User: How does a small protein grip a surface where greasy helical faces lie among charged side chains and polar loops? The target is a glycosyl transferase family 28 C-terminal domain-containing protein from Coriobacteriia, and its partner is an 80-residue minibinder.

Target: MVFVTVGTHEQPFDRLVKAIDGLVADGTLDEEVFVQTGYCTYEPEHCGWARFVPAPEMRSRMEEADVVVTHGGPSSFIEALAAGKAPVVVPRYERFGEHVNDHQVAFVRLVAERKGGIVPVYDVADMAAAIEGARRLSRSGAGFRSHNAEFCRELRERIEGL

Starting binder: GYTAQEMALIILDEAKKTAINLGFDIPDTLKSIRVFGEYIRGSTESAEQIAKDLMFFLFWEFGVDDPDKLELIRDKILNN

A model of the two together, with the target as the first chain:
């Protein structure tokens, strides 16, 4: 099962949704696919979809998925990492009218190069290979480090003083 | 007051100071903080989304998962 989220940014991300729908249509993805489409104008013809899902449902869909595909927003792909997945991350581009700037592209590139744990897709022609790579990477384990109580206590005190 | 971006960057700087003070993973930690700071500086997202992005970053980088601490961060960004 593949879960896809485009986020809630108001500019459409039809490029991502069309790429996923096309892979289902041609049989390349032969599994259940659900797409959270947000403000996209394209409606998938071959996938389950909804425009928006509540936060508890977002978490459960990420936990249950074999592969998570997200846009380049930090909270979205980090939420997938927290669910134990190595997400496919497709940053929004200004030139396609998907965002007002390329900050998602820049951030995703740096995360992929410096920390790893995600499979970036800059060209949707790479989507099928990225999904299979993400399935493999998720099985090898992407984990968080342990909670550090001392760090959390000191940070809380500093923030309370703001 | 501060904008949501400004408050998020202030909180991120406090996280940096905390990491330095406690001697945690300084080279990789400082790199992650710098990269995320540049993302926040360029963000055009709502205050709610900026708060969410920061909360998830702190969770991912430092293991900040206490609900009360997450709500404190959200309140500072939204109500400052």
């Amino acid at each position: 099962m593949v879960f896809v989220t485009v986020g809630t940014h108001e500019q459409p991300f039809d490029r991502l949704v069309k790429a996923i729908d096309g892979l289902v249509a041609d049989g390349t993805l032969d599994e259940e696919v659900f797409v959270q489409t947000g403000y996209c104008t394209y409606e998938p013809e071959h996938c389950g979809w909804a425009r928006f899902v509540p936060a508890p449902e977002m978490r459960s869909r990420m936990e249950e998925a074999d592969v998570v595909v997200t846009h380049g927003g930090p909270s979205s792909f980090i939420e997938a990492l927290a669910a134990g997945k190595a997400p496919v991350v497709v940053p929004r581009y200004e030139r396609f009218g998907e965002h007002v700037n390329d900050h998602q592209v820049a951030f995703v590139r740096l995360v992929a190069e410096r920390k790893g744990g995600i499979v970036p897709v800059y060209d949707v022609a790479d989507m099928a290979a990225a999904i299979e790579g993400a399935r493999r990477l998720s099985r090898s384990g992407a984990g968080f480090r342990s909670h550090n109580a001392e760090f959390c206590r000191e940070l809380r005190e500093r923030i309370e003083g703001l | 007051g501060y904008t949501a971006q400004e408050m998020a960057l202030i909180i991120l700087d406090e996280a940096k100071k905390t990491a330095i003070n406690l001697g945690f993973d300084i080279p990789d930690t400082l790199k992650s903080i710098r990269v995320f700071g540049e993302y926040i500086r360029g963000s055009t997202e709502s205050a709610e989304q900026i708060a969410k992005d920061l909360m998830f970053f702190l969770f991912w980088e430092f293991g900040v998962d206490d609900p009360d601490k997450l709500e404190l961060i959200r309140d500072k960004i939204l109500n400052n």

Reply: It has to cover nonpolar surface while giving nearby polar groups suitable partners or access to water. All structures and binding outcomes here are computed predictions, not measurements.

User: Binder Asp53, in helix 3, touches target Pro74 and hydrogen-bonds to Ser75. Is the Asp53Phe mutant tighter or looser?

Reply: Looser, by prediction, so the start remains the running best. The mutant cannot be placed reliably on the target. Phenylalanine cannot replace the hydrogen bonds to the serine's side chain and backbone, which probably help position the binder.

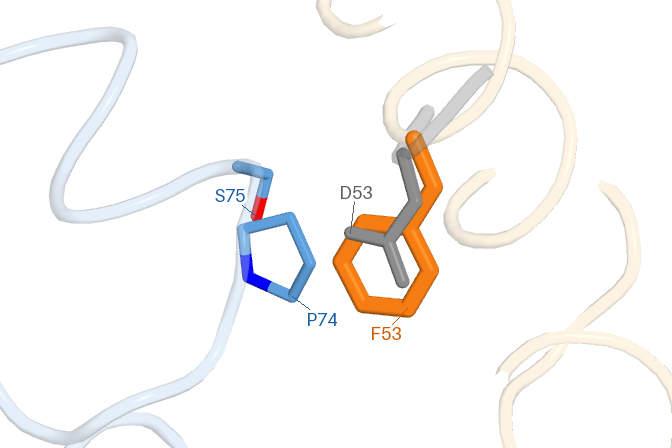
Asp53Phe beside target Pro74 and Ser75, with the old side chain gray, the new one orange and target residues blue. The close-ups each come from a single predicted structure, whose polar contacts are dashed; the description keeps to bonds found in a majority of the models.

User: Binder Lys69, in helix 4, lies against target Cys152 and Arg156. Does Lys69Val weaken binding?

Reply: No, predicted binding is far stronger, and this becomes the running best. Valine keeps both contacts, and binder helix 1 gains contacts with target Phe151 and Ile159. Removing a positive charge beside the arginine probably relieves repulsion.

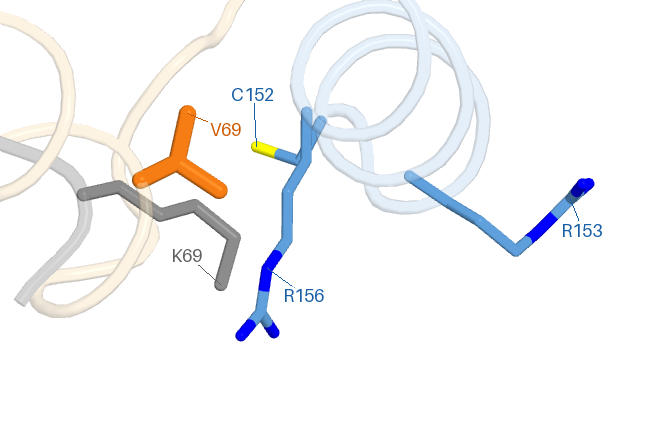
Lys69Val with target Cys152, Arg153 and Arg156.

User: Binder Leu58 grazes target Leu155, while binder Ile73 rests on target Ile159. Are Leu58Arg and Ile73Val together likely to make it stickier?

Reply: No, it is predicted to be far less sticky. The arginine presses against Leu155, while the valine hardly reaches Ile159. Charge in a greasy patch or lost packing could each be responsible.

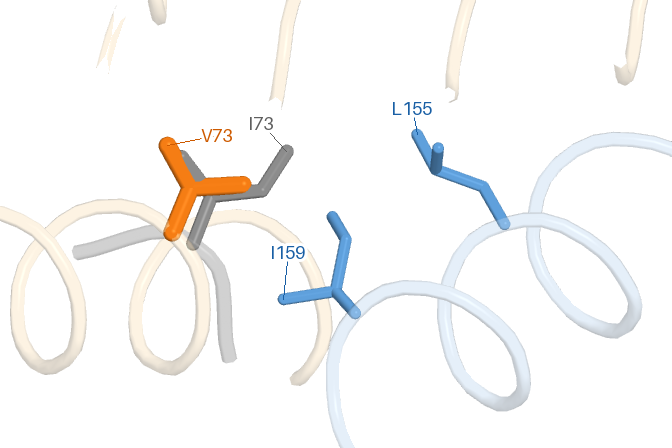
Ile73Val with target Leu155 and Ile159.

User: The backbone of binder Gly42, in helix 2, hydrogen-bonds to target Asn101. How would Gly42Asn change engagement?

Reply: It greatly weakens modelled engagement. Asparagine touches target Asn101 and His103, but that hydrogen bond disappears, as does one from binder Glu38 to target His103. A side chain may obstruct the backbone's close approach.

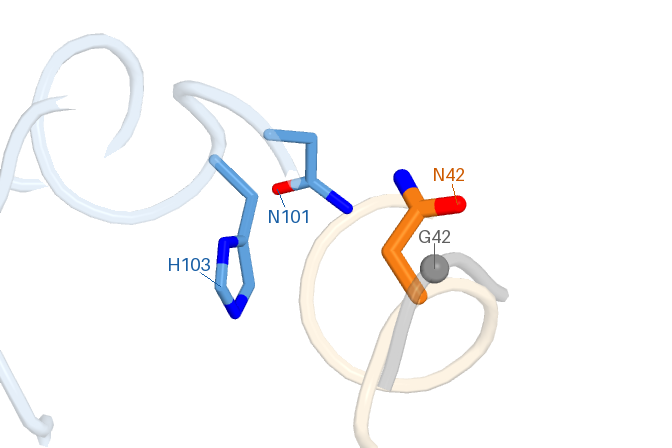
Gly42Asn with target Asn101 and His103.

User: Binder Phe56, in helix 3, covers target Ser75, Ile78 and Glu79. Relative to the running best, is Phe56Met tighter or looser?

Reply: It is computed to be looser. Methionine touches the same residues, so the contacts do not explain the loss.

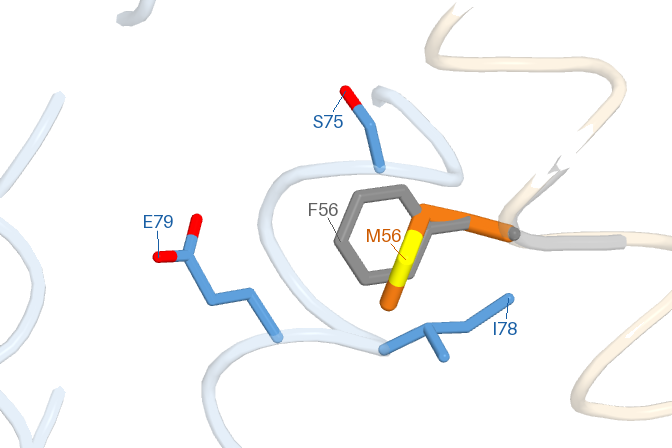
Phe56Met with target Ser75, Ile78 and Glu79.

User: Binder Ala15, in helix 1, sits against target Phe151. Does Ala15Ile make a weaker binder?

Reply: Yes, far weaker in the prediction. Isoleucine reaches target Leu155 as well, but hydrogen bonds to target Ser146 and Glu160 vanish elsewhere. The branched side chain may wedge the surfaces out of alignment.

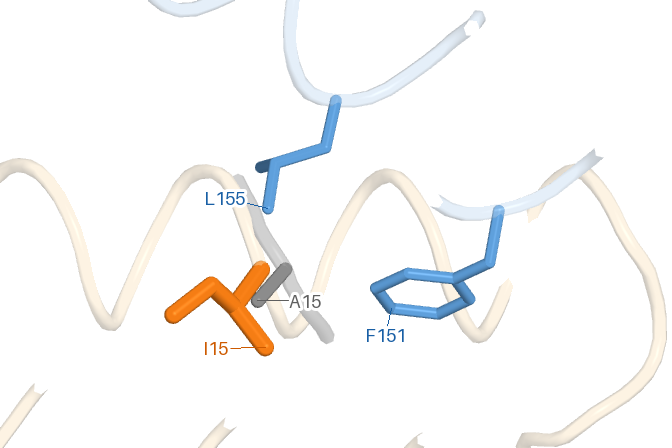
Ala15Ile with target Phe151 and Leu155.

User: Binder Ile10, also in helix 1, contacts target Leu162. Is Ile10Leu likely to be stickier?

Reply: No, expected binding is about unchanged, and the running best keeps isoleucine. Leucine only brushes Leu162, suggesting that snug packing here matters little.

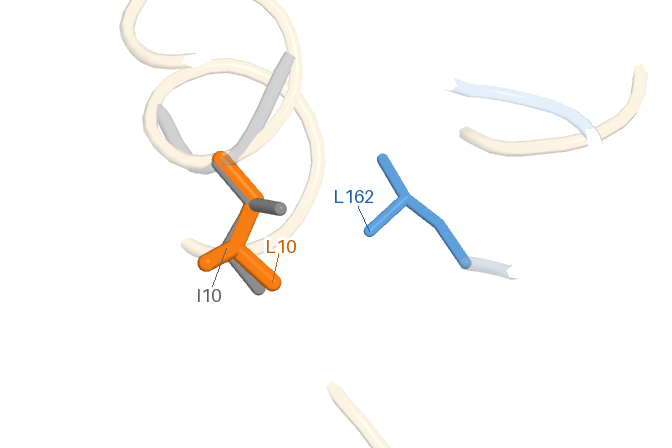
Ile10Leu with target Leu162.

User: How would Ile73Trp, where binder helix 4 meets target Ile159, change engagement?

Reply: It weakens predicted engagement. Tryptophan still meets Ile159, but binder Glu14 loses that partner and binder Val69 loses target Cys152. The large ring plausibly crowds its neighbours away.

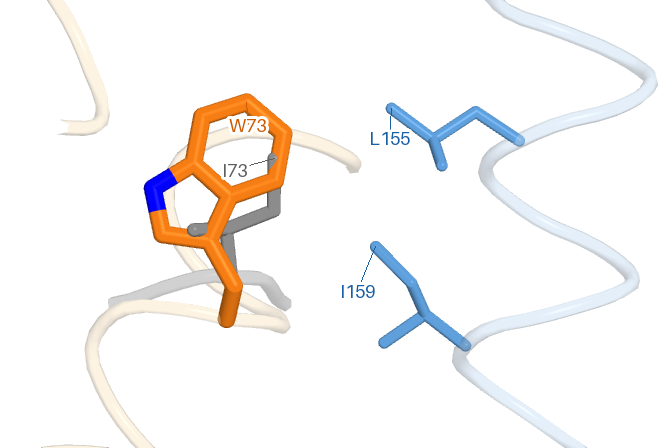
Ile73Trp with target Leu155 and Ile159.

User: Binder Ala15 touches target Phe151, and binder Phe36 touches target Pro74 and Phe107. Is the mutant with Ala15Thr and Phe36Trp tighter or looser?

Reply: Much looser, as modelled. Both keep their partners and tryptophan adds target Ile78, yet binder helix 2 loses contacts with target Ala106, Leu110 and Arg114. Extra bulk may disturb the fit, though neither mutation can be blamed individually.

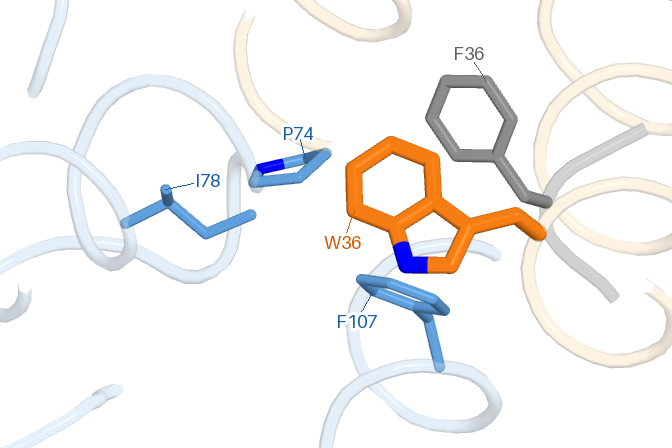
Phe36Trp with target Pro74, Ile78 and Phe107.

User: Binder Tyr39, in helix 2, nestles against target Pro74, His103 and Gln104. Does Tyr39Arg weaken binding?

Reply: Yes, predicted binding falls sharply. Arginine finds no stable partner, the binder shifts, and helix 2 loses contacts with target Leu110 and Arg114. The aromatic ring probably anchors this helix in a way a flexible, charged chain cannot.

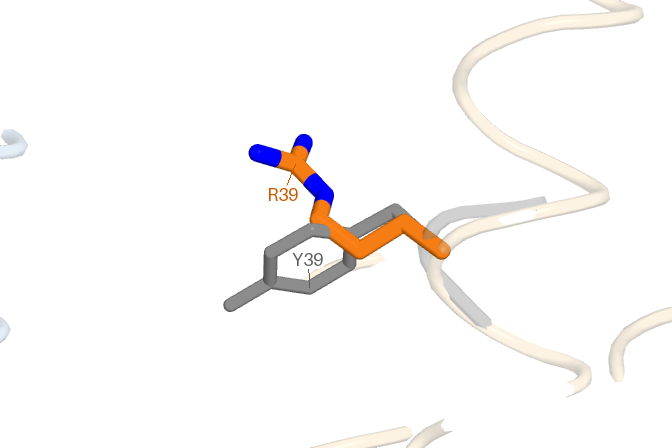
Tyr39Arg, with the old binder superimposed on the new pose.

User: Binder Asp65, in a loop, touches and hydrogen-bonds to target His147. Is Asp65His likely to be stickier?

Reply: No, it is expected to be less sticky. Histidine hydrogen-bonds to the target backbone at Arg145 and His147 and touches Ser146, but binder Phe59 loses its hold on that serine. The new contacts may displace more useful ones.

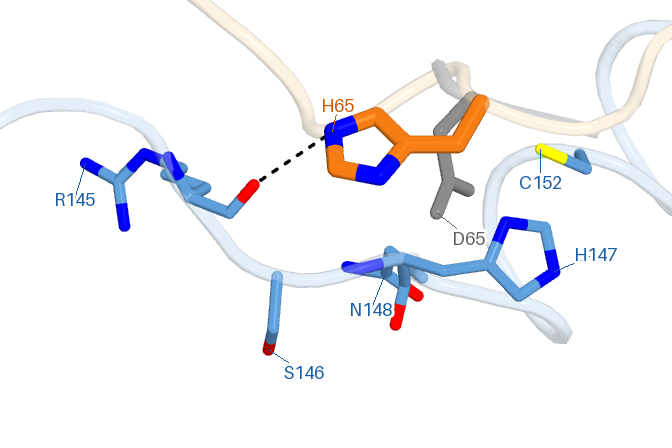
Asp65His with target Arg145, Ser146 and His147.

User: Binder Gly42 hydrogen-bonds to target Asn101, and binder Lys76 to the target backbone at Glu160 and Leu162. How would Gly42Asn plus Lys76Met change engagement?

Reply: Computed engagement is much weaker. Asparagine keeps the backbone bond this time, but binder Glu38 again loses target His103. Methionine touches target Ile159 and Leu162 without lysine's hydrogen bonds. Gly42Asn alone causes a large drop, so methionine's effect is unclear.

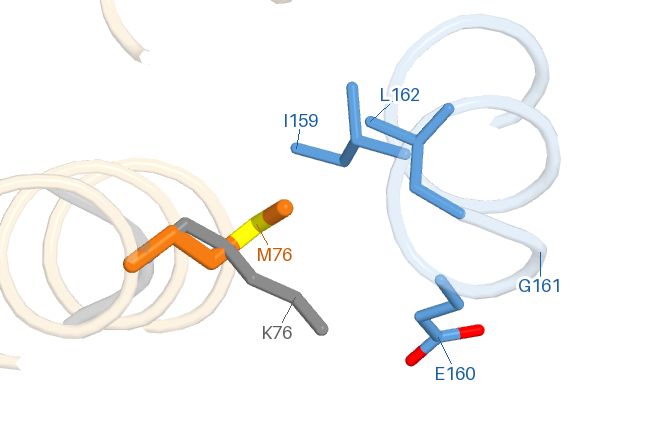
Lys76Met with target Ile159, Glu160 and Leu162.

User: Binder Asp28, in helix 2, touches target Arg114 and makes a backbone hydrogen bond to it. Is Asp28Pro tighter or looser?

Reply: Looser, the prediction says. Proline still touches the arginine, but hydrogen bonds to it from this position and binder Ser32 are lost. The rigid ring may alter the local backbone geometry.

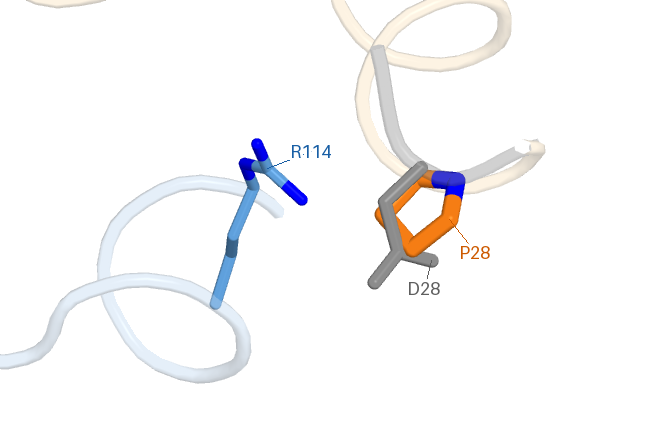
Asp28Pro with target Arg114.

User: Binder Leu58 skims target Leu155, and the backbone of binder loop residue Gly63 hydrogen-bonds to target Ser146 and Asn148. Do Leu58Met and Gly63Lys together weaken binding?

Reply: Yes, by a large predicted margin. Methionine has no lasting target contact, and lysine leans on target Phe144 and Ser146 without glycine's bonds. Disrupted backbone pairing is a plausible cause, but neither mutation is tested alone.

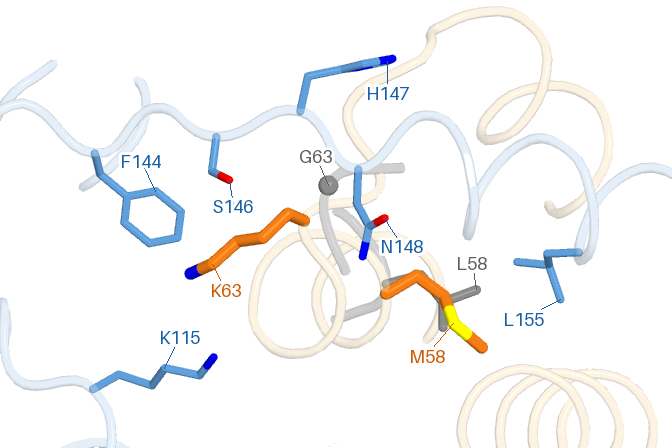
Gly63Lys and Leu58Met with target Phe144, Ser146, Asn148 and Leu155.

User: Binder Phe57, in helix 3, meets target Phe107. Is Phe57Val likely to be stickier?

Reply: No, far less sticky in the model. Valine loses Phe107 and only grazes target Pro74 and Ile78. It is probably too short to fill the ring's space.

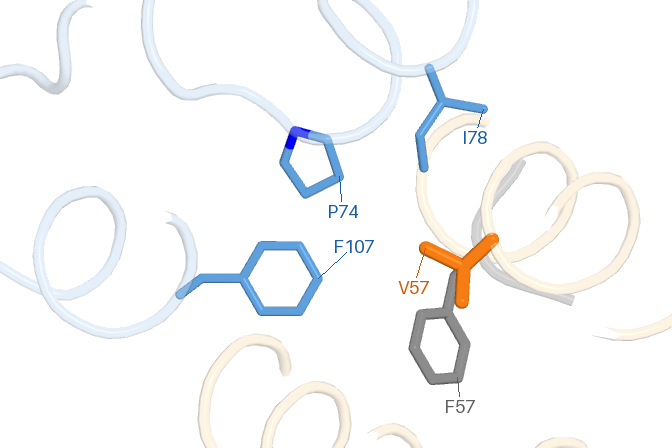
Phe57Val with target Pro74, Ile78 and Phe107.

User: Binder Trp60, in helix 3, sits among target Ile78, Val111, Lys115 and Phe144. How would Trp60Tyr change engagement?

Reply: It strengthens predicted engagement and joins Lys69Val in the running best. Tyrosine keeps those contacts and the backbone hydrogen bond to target Lys115, while adding target Leu81. The smaller ring may settle better into this largely nonpolar pocket.

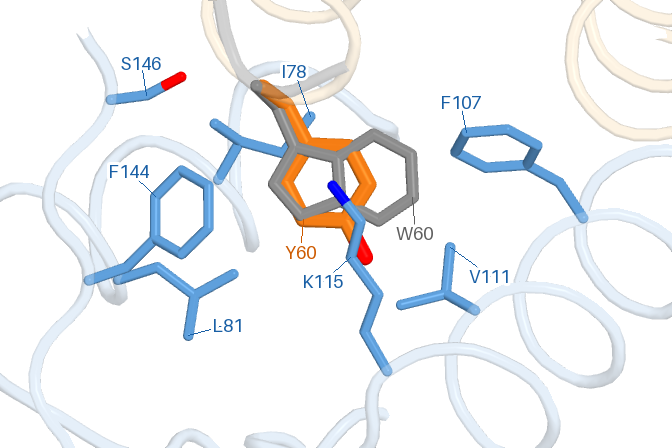
Trp60Tyr with target Ile78, Leu81, Val111, Lys115 and Phe144.

User: Binder loop residue Phe24 touches target Phe151, and binder Phe56 covers target Ser75, Ile78 and Glu79. Is Phe24Met with Phe56Ala tighter or looser?

Reply: Tighter, by prediction, and both enter the running best. Methionine keeps Phe151, while alanine gives up Glu79. Binder Glu45 and Asp53 gain packing against target His9 and Pro74, respectively. Alanine might permit a closer approach that the longer methionine at 56 does not, but the credit cannot be divided between these mutations.

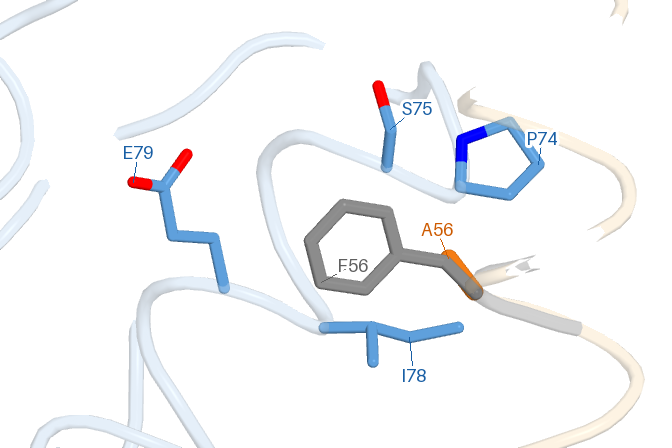
Phe56Ala with target Pro74, Ser75, Ile78 and Glu79.

User: Binder Met24 now rests on target Phe151. Does Met24Ile weaken binding?

Reply: No, predicted binding is about equivalent, so methionine stays. Isoleucine touches the same ring, suggesting that either nonpolar side chain serves.

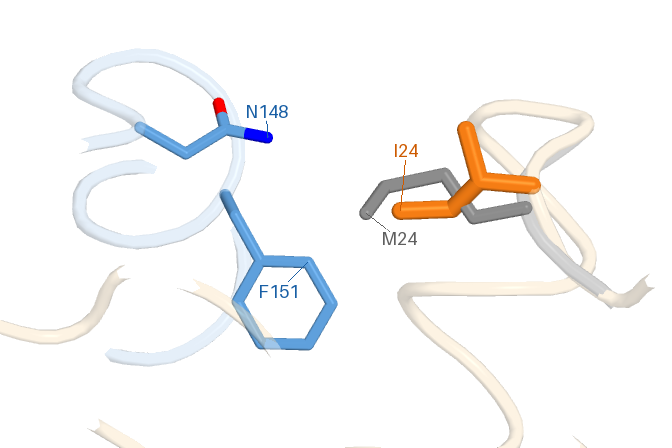
Met24Ile with target Asn148 and Phe151.

User: Which design ranks best overall?

Reply: The one carrying Phe24Met, Phe56Ala, Trp60Tyr and Lys69Val. Its predicted binding is far better than the start's, and its interface is modelled with confidence.

Its sequence: GYTAQEMALIILDEAKKTAINLGMDIPDTLKSIRVFGEYIRGSTESAEQIAKDLMAFLFYEFGVDDPDVLELIRDKILNN

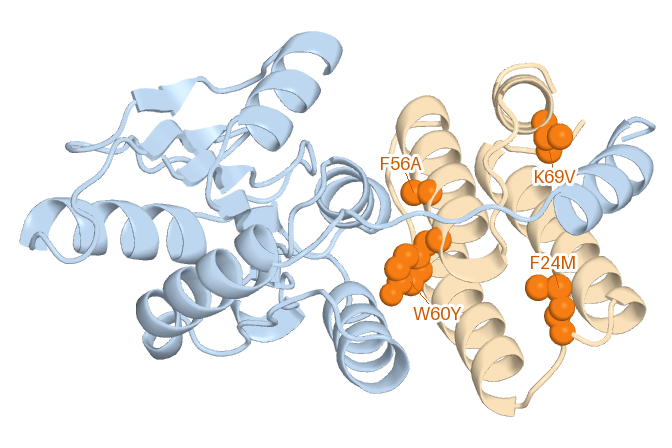
The final complex, with the target pale blue, the binder pale orange and side chains that differ from the start as orange spheres.

User: What does this target want from a binder?

Reply: The predictions favor aromatic anchors: binder Tyr39 against target Pro74 and His103, binder Phe57 against target Phe107, and tyrosine over tryptophan at binder position 60. Beside target Arg156, they favor neutral valine over lysine at binder position 69. On the binder's polar side, they favor keeping Asp53 for target Ser75, Asp65 for target His147 and Asp28 for target Arg114, with glycine at 42 and possibly 63 for backbone hydrogen bonds.

Elsewhere on the binder, they favor small Ala15 and medium-sized Ile73. Position 10 accepts isoleucine or leucine, and alanine at 56 does well alongside methionine or isoleucine at 24. They disfavor stripping the aromatic anchors, placing like charges together and adding bulk where the surfaces already meet closely, even when that bulk makes new contacts.